# A minibinder against N-(5'-phosphoribosyl)anthranilate isomerase

A tyrosine on a glycine-rich loop marked the binding site on the target, N-(5'-phosphoribosyl)anthranilate isomerase from Erysipelotrichales. All structures and binding outcomes here were computed predictions, and none was measured.

Target sequence: MAVVKLCGIKSEEDAALMNEVKPDYVGFVFAPGKHQISAASACRLSNIIRYSRLVGVFVNEQPAVIAKIAKQTGLDVIQLHGDESDADIRQLKKSCNCEIWKALRIGQIKDMDAAAFPHADRLLVDSYVQGLRGGSGKRIAMELLQKLDVSRLIIAGGICRDNVKEILALQPYGIDVSSALETNGKKDKEKVRTFMKQLKG

Starting binder, 76 residues: MSKKEELIKAALELFNSDSDDDEQSIELSSGLVVLMYYSGSVKEYSLQNEKGPVDFFFNPKTGKISKEEEVLKLLD

Modelled complex:
């Protein structure tokens, strides 16, 4: 069964819910946006979360800052979601003992001939298909995903209860879910519980 | 206002938006559209043009735009 990451964890209530539903990974977002958490808060939540590996999500952050936050919060995984190069990954591995994941947009993976992240421990594919002028953002690039060998990939971007079975049928390494399990920008206990039960059934 | 300043202003307005929508956009004076969206948990931006989107990241505190040279060429 694919590994499950639940991302955008910000509160003690969220952390307690993660201990209830026990995803394989929990994500803290250090990048600017509605999910952003401080290193101090993530450190406090890391002491609450008992059953999940901890992922820190960064976008174009200095490697030294990433390494400091990773040590302070006890991250198991660093997820690089920006324009980071394989050289950035190599530098990070000198500074910390974390797994390093590199997130790529699905178009980048499809068009990538020689572009490689040989020092990334895992690739995460962002399968979200954006609309023009704020259209529905729940579209998934299923046709492109079906052409990839996803067995070593984490699939992210727009995953929700309505599409997760189709995504899992591709037999990915894992899935990453965030905003679909929220109400008013906060993790919704009922949505999280229902989604996790659906994966087990 | 320069084209770069207009883009940064649009990105800031999108960043500060109170909407729960997954995507929001602002049309620039040129007719190009700046789209803000969440890819999973990460806020991203794109400049929409006839050849498709050019995605970038925006830091609201510094005003930095990733892939700045590529993005600004589209505004010319």
């Amino acid at each position: 069964m694919a590994v499950v990451k639940l991302c955008g964890i910000k509160s003690e209530e969220d952390a307690a819910l993660m201990n209830e539903v026990k995803p394989d990974y929990v994500g803290f977002v250090f990048a600017p946006g509605k999910h952003q958490i401080s290193a101090a808060s993530a450190c406090r939540l890391s002491n609450i979360i008992r059953y999940s590996r901890l992922v820190g999500v960064f976008v174009n952050e200095q490697p030294a800052v990433i390494a400091k936050i990773a040590k302070q919060t006890g991250l198991d995984v660093i997820q690089l979601h920006g324009d980071e190069s394989d050289a950035d990954i190599r530098q990070l591995k000198k500074s910390c003992n974390c797994e390093i994941w590199k997130a790529l947009r699905i178009g980048q993976i499809k068009d990538m001939d020689a572009a490689a992240f040989p020092h990334a421990d895992r690739l995460l594919v962002d399968s979200y298909v954006q609309g023009l002028r704020g259209g529905s953002g729940k579209r998934i690039a299923m046709e492109l995903l079906q052409k990839l060998d996803v067995s070593r990939l984490i699939i992210a971007g727009g995953i929700c209860r309505d599409n997760v079975k189709e995504i899992l049928a591709l037999q990915p390494y894992g899935i990453d879910v965030s905003s679909a399990l929220e109400t008013n920008g906060k993790k919704d206990k009922e949505k999280v519980r229902t989604f996790m039960k659906q994966l087990k059934g | 206002m320069s084209k770069k300043e207009e883009l940064i202003k649009a990105a800031l307005e999108l960043f500060n938006s109170d909407s729960d929508d997954d995507e929001q956009s602002i049309e620039l004076s040129s007719g190009l559209v700046v789209l803000m969206y969440y890819s999973g948990s990460v806020k991203e931006y794109s400049l929409q043009n006839e050849k498709g989107p050019v995605d970038f990241f925006f830091n609201p505190k510094t005003g930095k735009i990733s892939k700045e040279e590529e993005v600004l060429k589209l505004l010319d």

Each variant carried mutations in the binder and was compared with the reference, the best design up to that point.

## The rim and the charged strands

The variant p.Phe15Val/p.Asp22Ala/p.Ser66Pro changed a helix residue resting on target Pro32, a loop residue grazing target Lys138 and Ser179, and a loop serine hydrogen-bonded to target Asp83. It was predicted to be a much weaker binder than the starting design. Binder Val15 and Ala22 made no lasting contact, Pro66 only brushed target Asp83, and the pose shifted. Losing a ring and a hydroxyl at separate points may have unseated the binder.

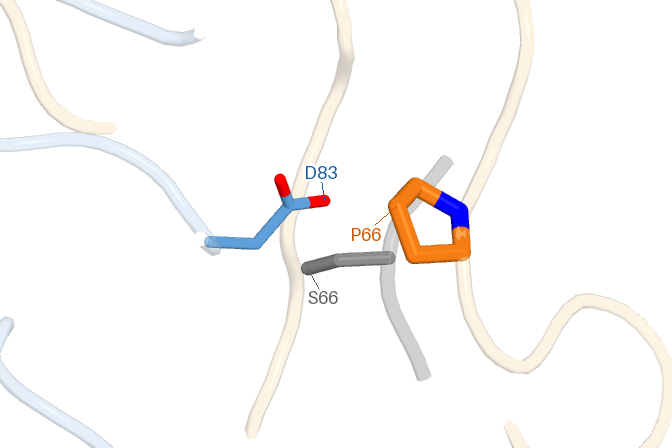
p.Ser66Pro near target Asp83, with the old binder laid onto the new pose, the old side chain gray, the new one orange and target residues blue. Here and below, any dashes link polar atoms that lie close in one sampled model; the description keeps to bonds found in a majority of the models.

In p.Tyr37Phe/p.Glu44Gln, the old strand 2 tyrosine had lain against target Tyr128 and Gln130, while the strand 3 glutamate had paired with target Arg105 close to Asp126. The binder was now predicted to bind more readily and became the reference. Its Phe37 added packing against target Arg105, and its Gln44 hydrogen-bonded to target Asp126. Relieving repulsion between two acids plausibly outweighed the lost salt bridge, although neither mutation was tested alone.

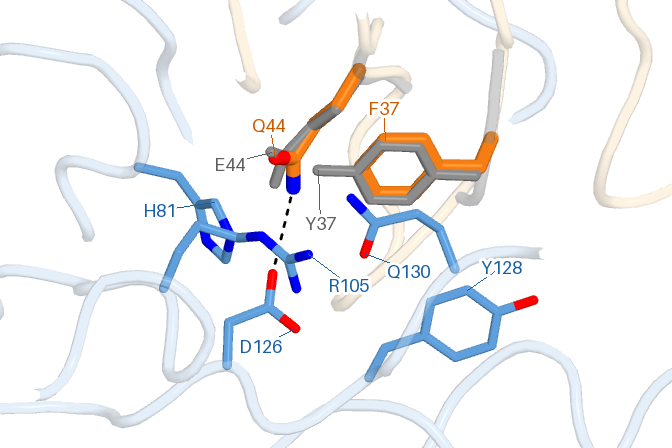
p.Tyr37Phe/p.Glu44Gln with target Arg105, Asp126, Tyr128 and Gln130.

## Around target Val59 and His81

Before p.Tyr38Glu/p.Gly40Asp/p.Phe57His/p.Lys67Ala, binder Tyr38 met target Gly33 and Lys34, and binder Phe57, on strand 4, covered target Val59, Gly82 and Asp83. The other two positions made only glancing contact. Predicted binding was worse than that of the reference. Binder Glu38 and Asp40 formed salt bridges with target Lys34 and Lys5, respectively, but Asp40 also approached target Asp176. Neighbouring binder Ser41 lost its packing on target Cys7 and its backbone bond to His35, suggesting that the added charge disturbed this loop.

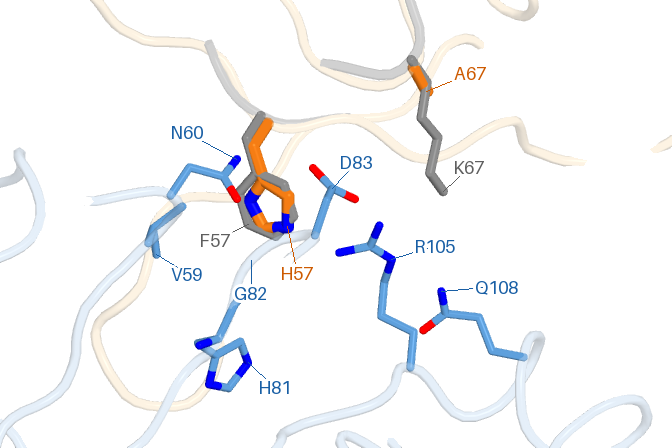
p.Phe57His/p.Lys67Ala with target Val59, His81, Gly82 and Asp83.

The variant p.Asp20Pro/p.Val42Ala/p.Gln44Tyr/p.Gln48Pro replaced two lightly engaged loop residues, a strand 3 valine against target Val59 and His81, and the glutamine bonded to target Asp126. The computed result was a probable impairment. Binder Tyr44 reached target His81, Arg105 and Asp126, but binder Ala42 no longer met target Val59. That lost hydrophobic contact, or strain from the prolines, may have outweighed the gains.

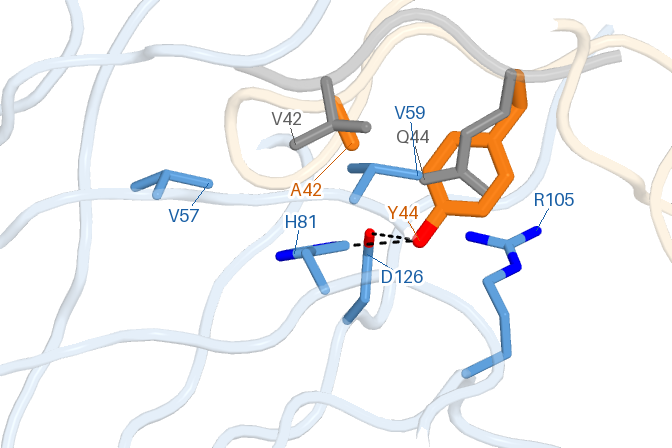
p.Gln44Tyr/p.Val42Ala with target Val59, His81, Arg105 and Asp126.

## Acids facing target Tyr128 and Arg105

In p.Glu23Asp/p.Gly52Lys/p.Asp55Glu/p.Gly63Asn, the old loop glutamate had engaged target Tyr128, Gln130 and Gly131, and the strand 4 aspartate had bonded to target Arg105 and Gln130. Neither glycine had a steady partner. The modelled grip tightened, and this variant became the reference. Binder Asp23 kept only target Tyr128, while binder Glu55 kept both partners. Elsewhere, binder Ser39 and Phe57 gained contacts with target His81. A small reseating may have helped, since contacts at the mutated positions did not explain the gain.

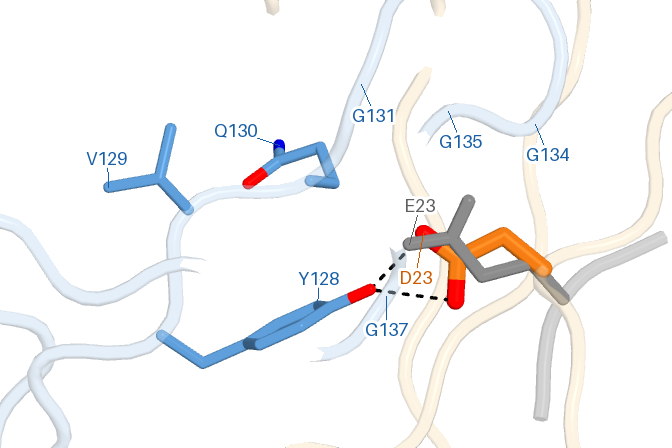
p.Glu23Asp with target Tyr128, Gln130 and Gly131.

## Around target Cys7 and His35

The variant p.Glu27Pro/p.Leu35Tyr/p.Ser41Ala/p.Lys67Leu altered a strand 1 salt bridge to target Arg133, strand 2 packing on target Gln130, a loop serine held by target Cys7, His35 and Ser178, and a contact with target Asp83. It was predicted to be a far weaker binder. Binder Ala41 stayed in place but lacked the hydroxyl that had bonded to target Ser178. The salt bridge disappeared, and binder Tyr35 moved to target Leu132. Both polar losses probably mattered, and proline may also have distorted the strand.

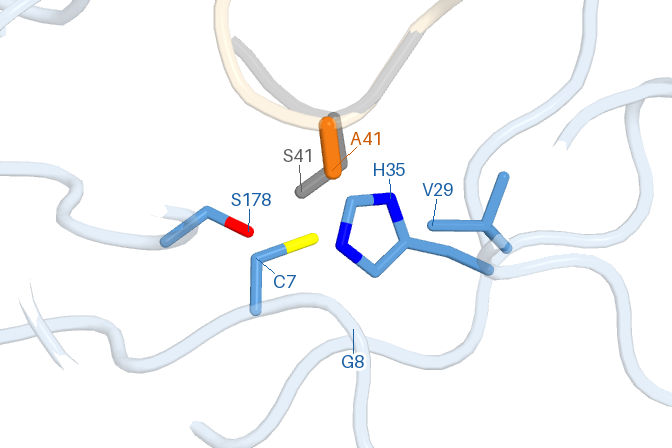
p.Ser41Ala with target Cys7, His35 and Ser178.

With p.Leu35Ala/p.Ser41Gln/p.Phe57Leu, the same leucine and serine changed, along with the ring covering target Val59 and His81 through Asp83. The binder was now expected to bind much less readily. Its Gln41 traded target His35 and Ser178 for Val29 and Asp176, its Leu57 lost target His81 and Asp83, and its Ala35 had no steady partner. Binder Asp23 also released target Tyr128. Glutamine may have been too long for the serine's niche.

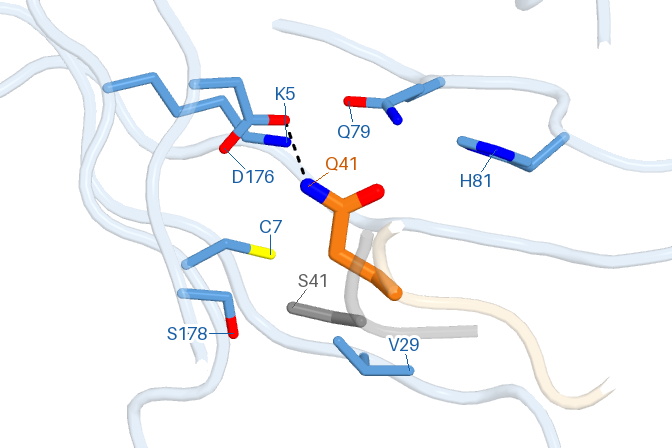
p.Ser41Gln with target Cys7, Val29, Asp176 and Ser178.

## The binder's sheet and its edges

Before p.Asp20Pro/p.Phe37Leu/p.Ser46Val, the aspartate touched target Asn184 and bonded to the Gly185 backbone, the phenylalanine lay against target Arg105, Tyr128 and Gln130, and the serine grazed that glutamine. Computed binding was far worse than that of the reference. Binder Pro20 retained target Asn184, but binder Leu37 and Val46 made no stable contacts. Leucine probably could not replace the broad, flat face of the ring.

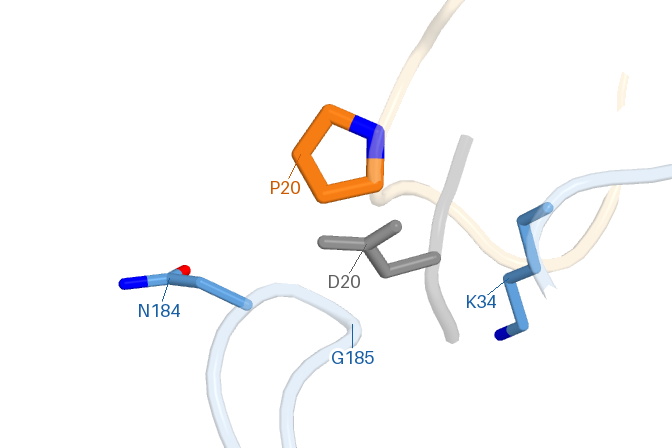
p.Asp20Pro with target Lys34, Asn184 and Gly185.

The variant p.Ser25Val/p.Phe57Thr replaced a strand 1 serine against target Arg133 and the ring spanning target Val59, His81, Gly82 and Asp83. The prediction was a large impairment. Binder Thr57 kept target Val59 and bonded to Asn60 but left the rest of that patch, while binder Val25 scarcely reached target Arg133. Binder Asp23 again lost target Tyr128. A small polar side chain seemed a poor substitute for aromatic packing.

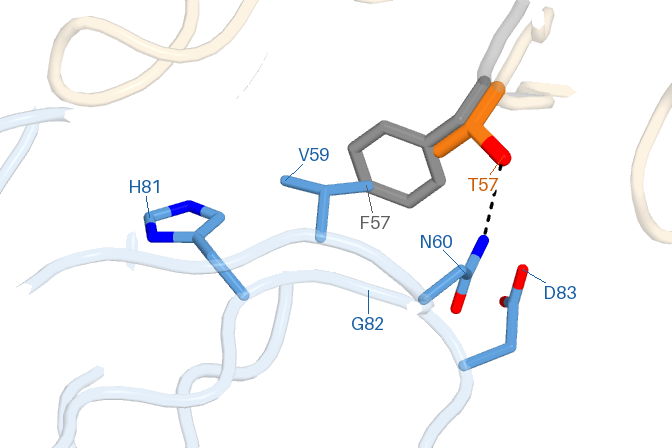
p.Phe57Thr with target Val59, Asn60, His81, Gly82 and Asp83.

In p.Asp20Gln/p.Ser25Arg/p.Glu27Leu, the aspartate had met target Asn184 and Gly185, and both strand 1 residues had engaged target Arg133. The predicted grip loosened. Binder Gln20 exchanged the bond to target Gly185 for one to Lys34, binder Arg25 lay on target Leu132, and binder Leu27 found no steady partner. Removing an acid and adding a base probably made this edge less suited to the target's arginine.

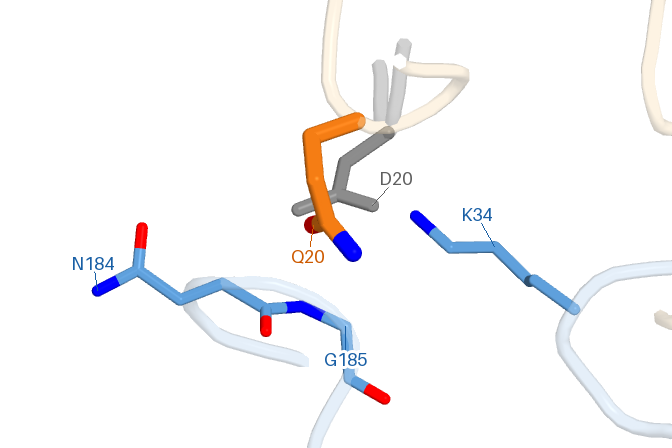
p.Asp20Gln with target Lys34, Asn184 and Gly185.

The variant p.Leu35Thr/p.Lys43Val/p.Lys52His changed the leucine on target Gln130, a strand 3 lysine skimming target Pro32 and Gly33, and a loop lysine without steady contact. It was predicted to be about as effective a binder as the reference, which was kept. Binder Thr35 and Val43 touched the target only lightly, and His52 remained free, suggesting that the old side chains had contributed little. Binder Ser39 lost its bonds to target His81, and binder Phe37 lost target Arg105, without evident net cost.

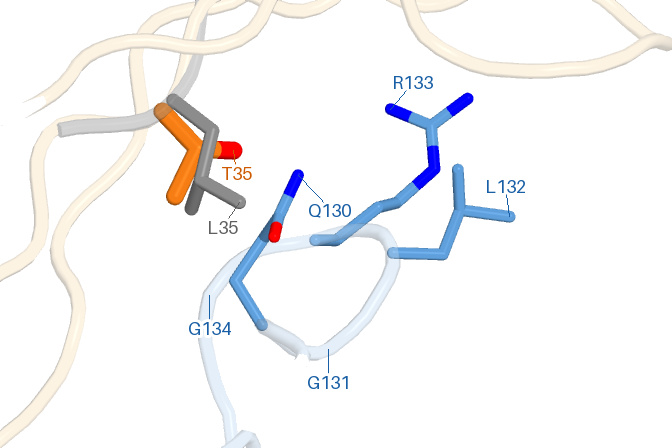
p.Leu35Thr with target Gln130, Gly131, Leu132 and Gly134.

## The target loops carrying Tyr128 and Pro32

Before p.Asp23Glu/p.Lys43Pro/p.Gln44Met, the aspartate held target Tyr128, the lysine skimmed target Pro32 and Gly33, and the glutamine rested on target Arg105. The binder was now predicted to bind more readily, and all three mutations entered the reference. The longer binder Glu23 regained target Gln130 and the Gly131 backbone. Binder Pro43 settled against target Pro32 and Gly33, and binder Met44 stayed on target Arg105. Binder Ser46 and Gln48 also hydrogen-bonded to target Gln130. Closer engagement of both target loops was the likely benefit, though no single mutation could be credited.

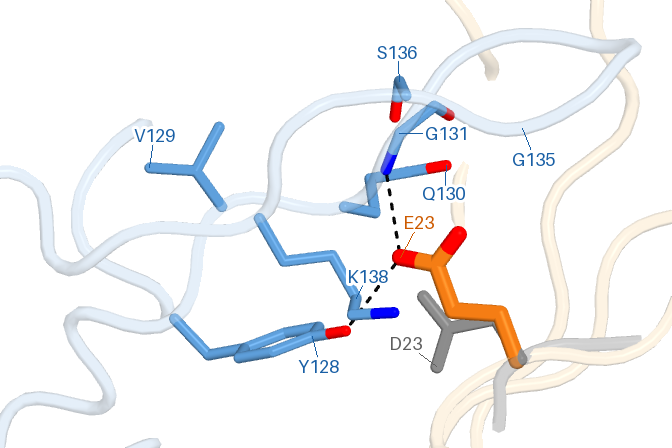
p.Asp23Glu with target Tyr128, Gln130 and Gly131.

The variant p.Glu23Arg/p.Ser39Ala/p.Pro53Ser/p.Glu55Asn replaced that restored glutamate, a strand 2 serine bonded to target His81 and Asp126, a loop proline grazing target Gln130, and the acid bonded to target Arg105 and Gln130. Modelled binding was far worse than that of the reference. Binder Arg23 left target Tyr128 for the Gly135 backbone, binder Ala39 lost the serine's hydrogen bonds, and binder Asn55 had no lasting partner. Losing several polar anchors together probably explained the drop.

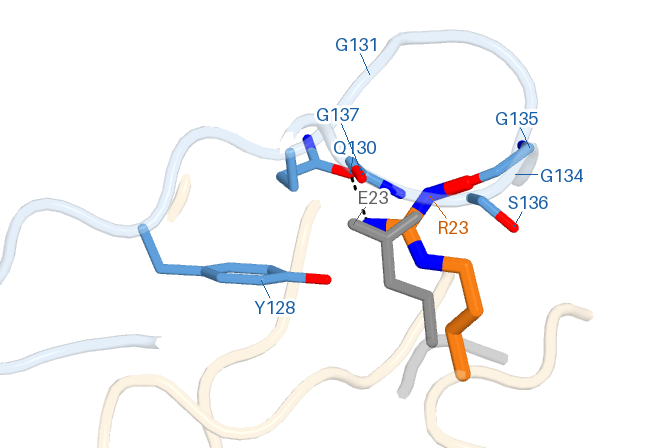
p.Glu23Arg with target Tyr128, Gln130, Gly131 and Gly135.

In p.Phe37Tyr/p.Tyr38Glu, the first ring had touched target Arg105, Tyr128 and Gln130, while the second had lain on target Lys34 and His35 and bonded to the lysine's backbone. The computed outcome was a probable impairment. Binder Tyr37 lacked contact with target Arg105, as it had at the start. Binder Glu38 hydrogen-bonded to target His35 and Ser179 but gave up the packing. Both variants with this glutamate had fared worse, suggesting that polar bonds did not compensate for the ring.

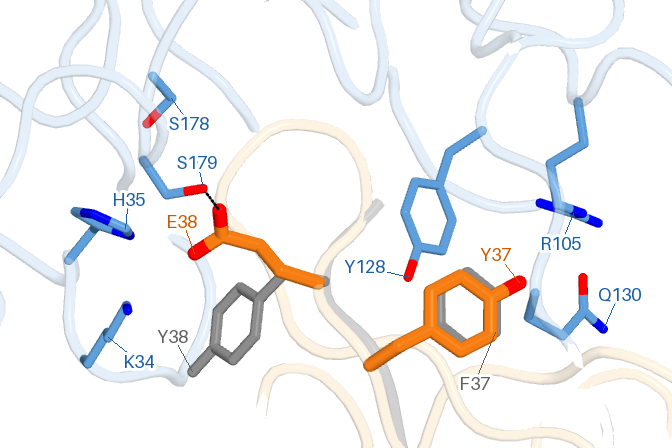
p.Tyr38Glu/p.Phe37Tyr with target Lys34, His35, Arg105, Tyr128 and Ser179.

The variant p.Asp22Ile/p.Glu23Val/p.Ser46Asp changed two loop acids, the first brushing target Tyr128 and the second bonded to it, and a strand 3 serine bonded to target Gln130. The predicted grip loosened sharply. The binder could not be placed reliably, so its new contacts were unknown. One possible cause was that valine could not supply the glutamate's side-chain hydrogen bonds.

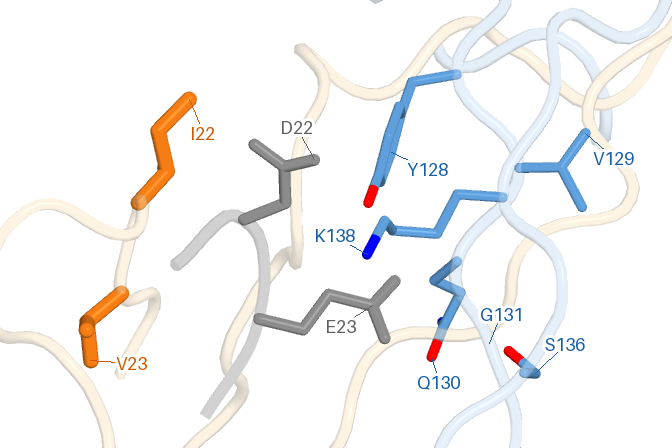
p.Glu23Val/p.Asp22Ile laid onto the earlier design's pose, with target Tyr128, Gln130 and Gly131.

Before p.Phe15Trp/p.Glu23Lys/p.Leu35Phe, the phenylalanine covered target Pro32 and Gly33, the glutamate held the target's Tyr128 loop, and the leucine met target Gln130. The binder was now expected to bind far less readily. Its Trp15 kept the same partners and its Phe35 added target Arg133 and Gly134, but its Lys23 made no steady contact. The charge reversal was the likeliest cause, since lysine could not accept hydrogen bonds as the carboxylate had.

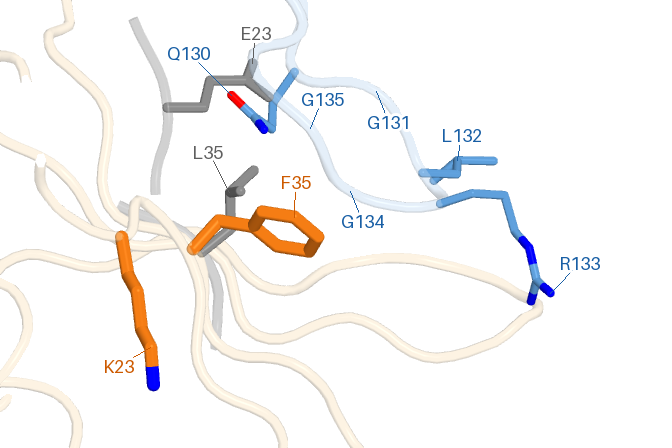
p.Glu23Lys/p.Leu35Phe with target Gln130, Gly131, Arg133 and Gly134, the old binder laid onto the new pose.

The variant p.Glu23Tyr/p.Phe37Met/p.Phe57Val replaced the same glutamate, the ring against target Arg105, Tyr128 and Gln130, and the ring over the target's Val59 and His81 patch. Predicted binding was much worse than that of the reference. Binder Tyr23 had no stable partner, binder Met37 kept only target Tyr128, and binder Val57 kept only target Val59. Thinner contact across the interface probably accounted for the loss.

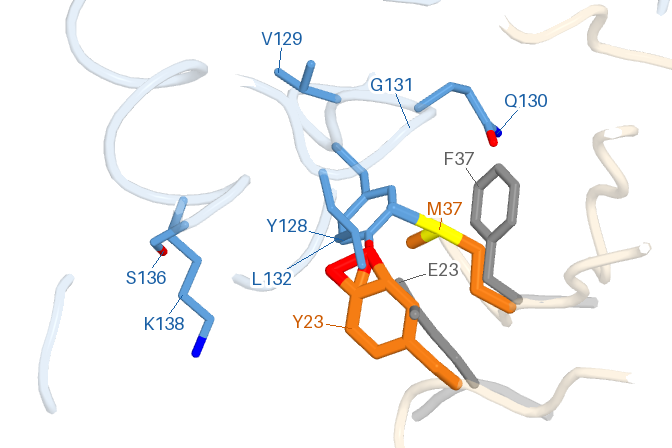
p.Glu23Tyr/p.Phe37Met with target Tyr128, Gln130 and Gly131.

## The whole interface

The best design was the reference established by p.Asp23Glu/p.Lys43Pro/p.Gln44Met. It had a confidently modelled interface and was predicted to bind far better than the starting binder. Its net changes were p.Tyr37Phe/p.Lys43Pro/p.Glu44Met/p.Gly52Lys/p.Asp55Glu/p.Gly63Asn, position 23 having returned to glutamate.

Final sequence: MSKKEELIKAALELFNSDSDDDEQSIELSSGLVVLMFYSGSVPMYSLQNEKKPVEFFFNPKTNKISKEEEVLKLLD

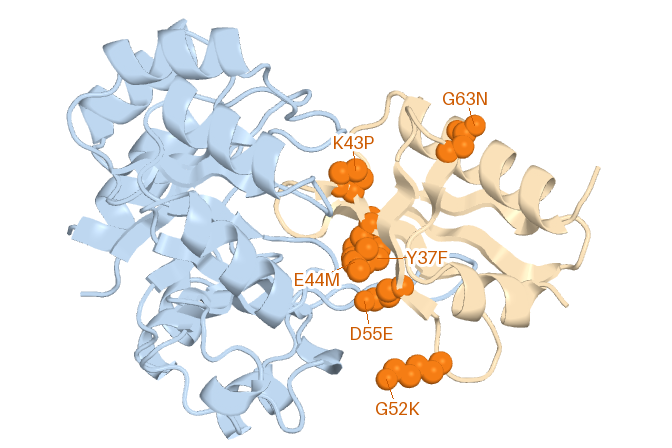
The final complex, with the target pale blue, the binder pale orange and side chains that differ from the start as orange spheres.

Because mutations always came in groups, preferences at single positions remained inferences. The predictions favored an acid at binder position 23 to hold target Tyr128, with glutamate reaching more of that loop than aspartate, and another at 55 to pair with target Arg105. They favored aromatic rings on the binder's sheet: Phe37 against target Arg105, Tyr128 and Gln130, Tyr38 against target Lys34 and His35, and Phe57 over target Val59 and His81 through Asp83. Small hydroxyl side chains suited binder positions 39, by target His81 and Asp126, and 41, by target Ser178. Binder Phe15, Val42 and Pro43 supplied nonpolar packing, and uncharged glutamine or methionine suited position 44.

The predictions favored avoiding basic or hydrophobic residues at binder position 23, smaller side chains at 37 and 57, acids at 38, 40 and 44, replacement of Ser39 or Ser41, and loss of Glu27. New contacts elsewhere did not make up for such changes in the modelled complexes.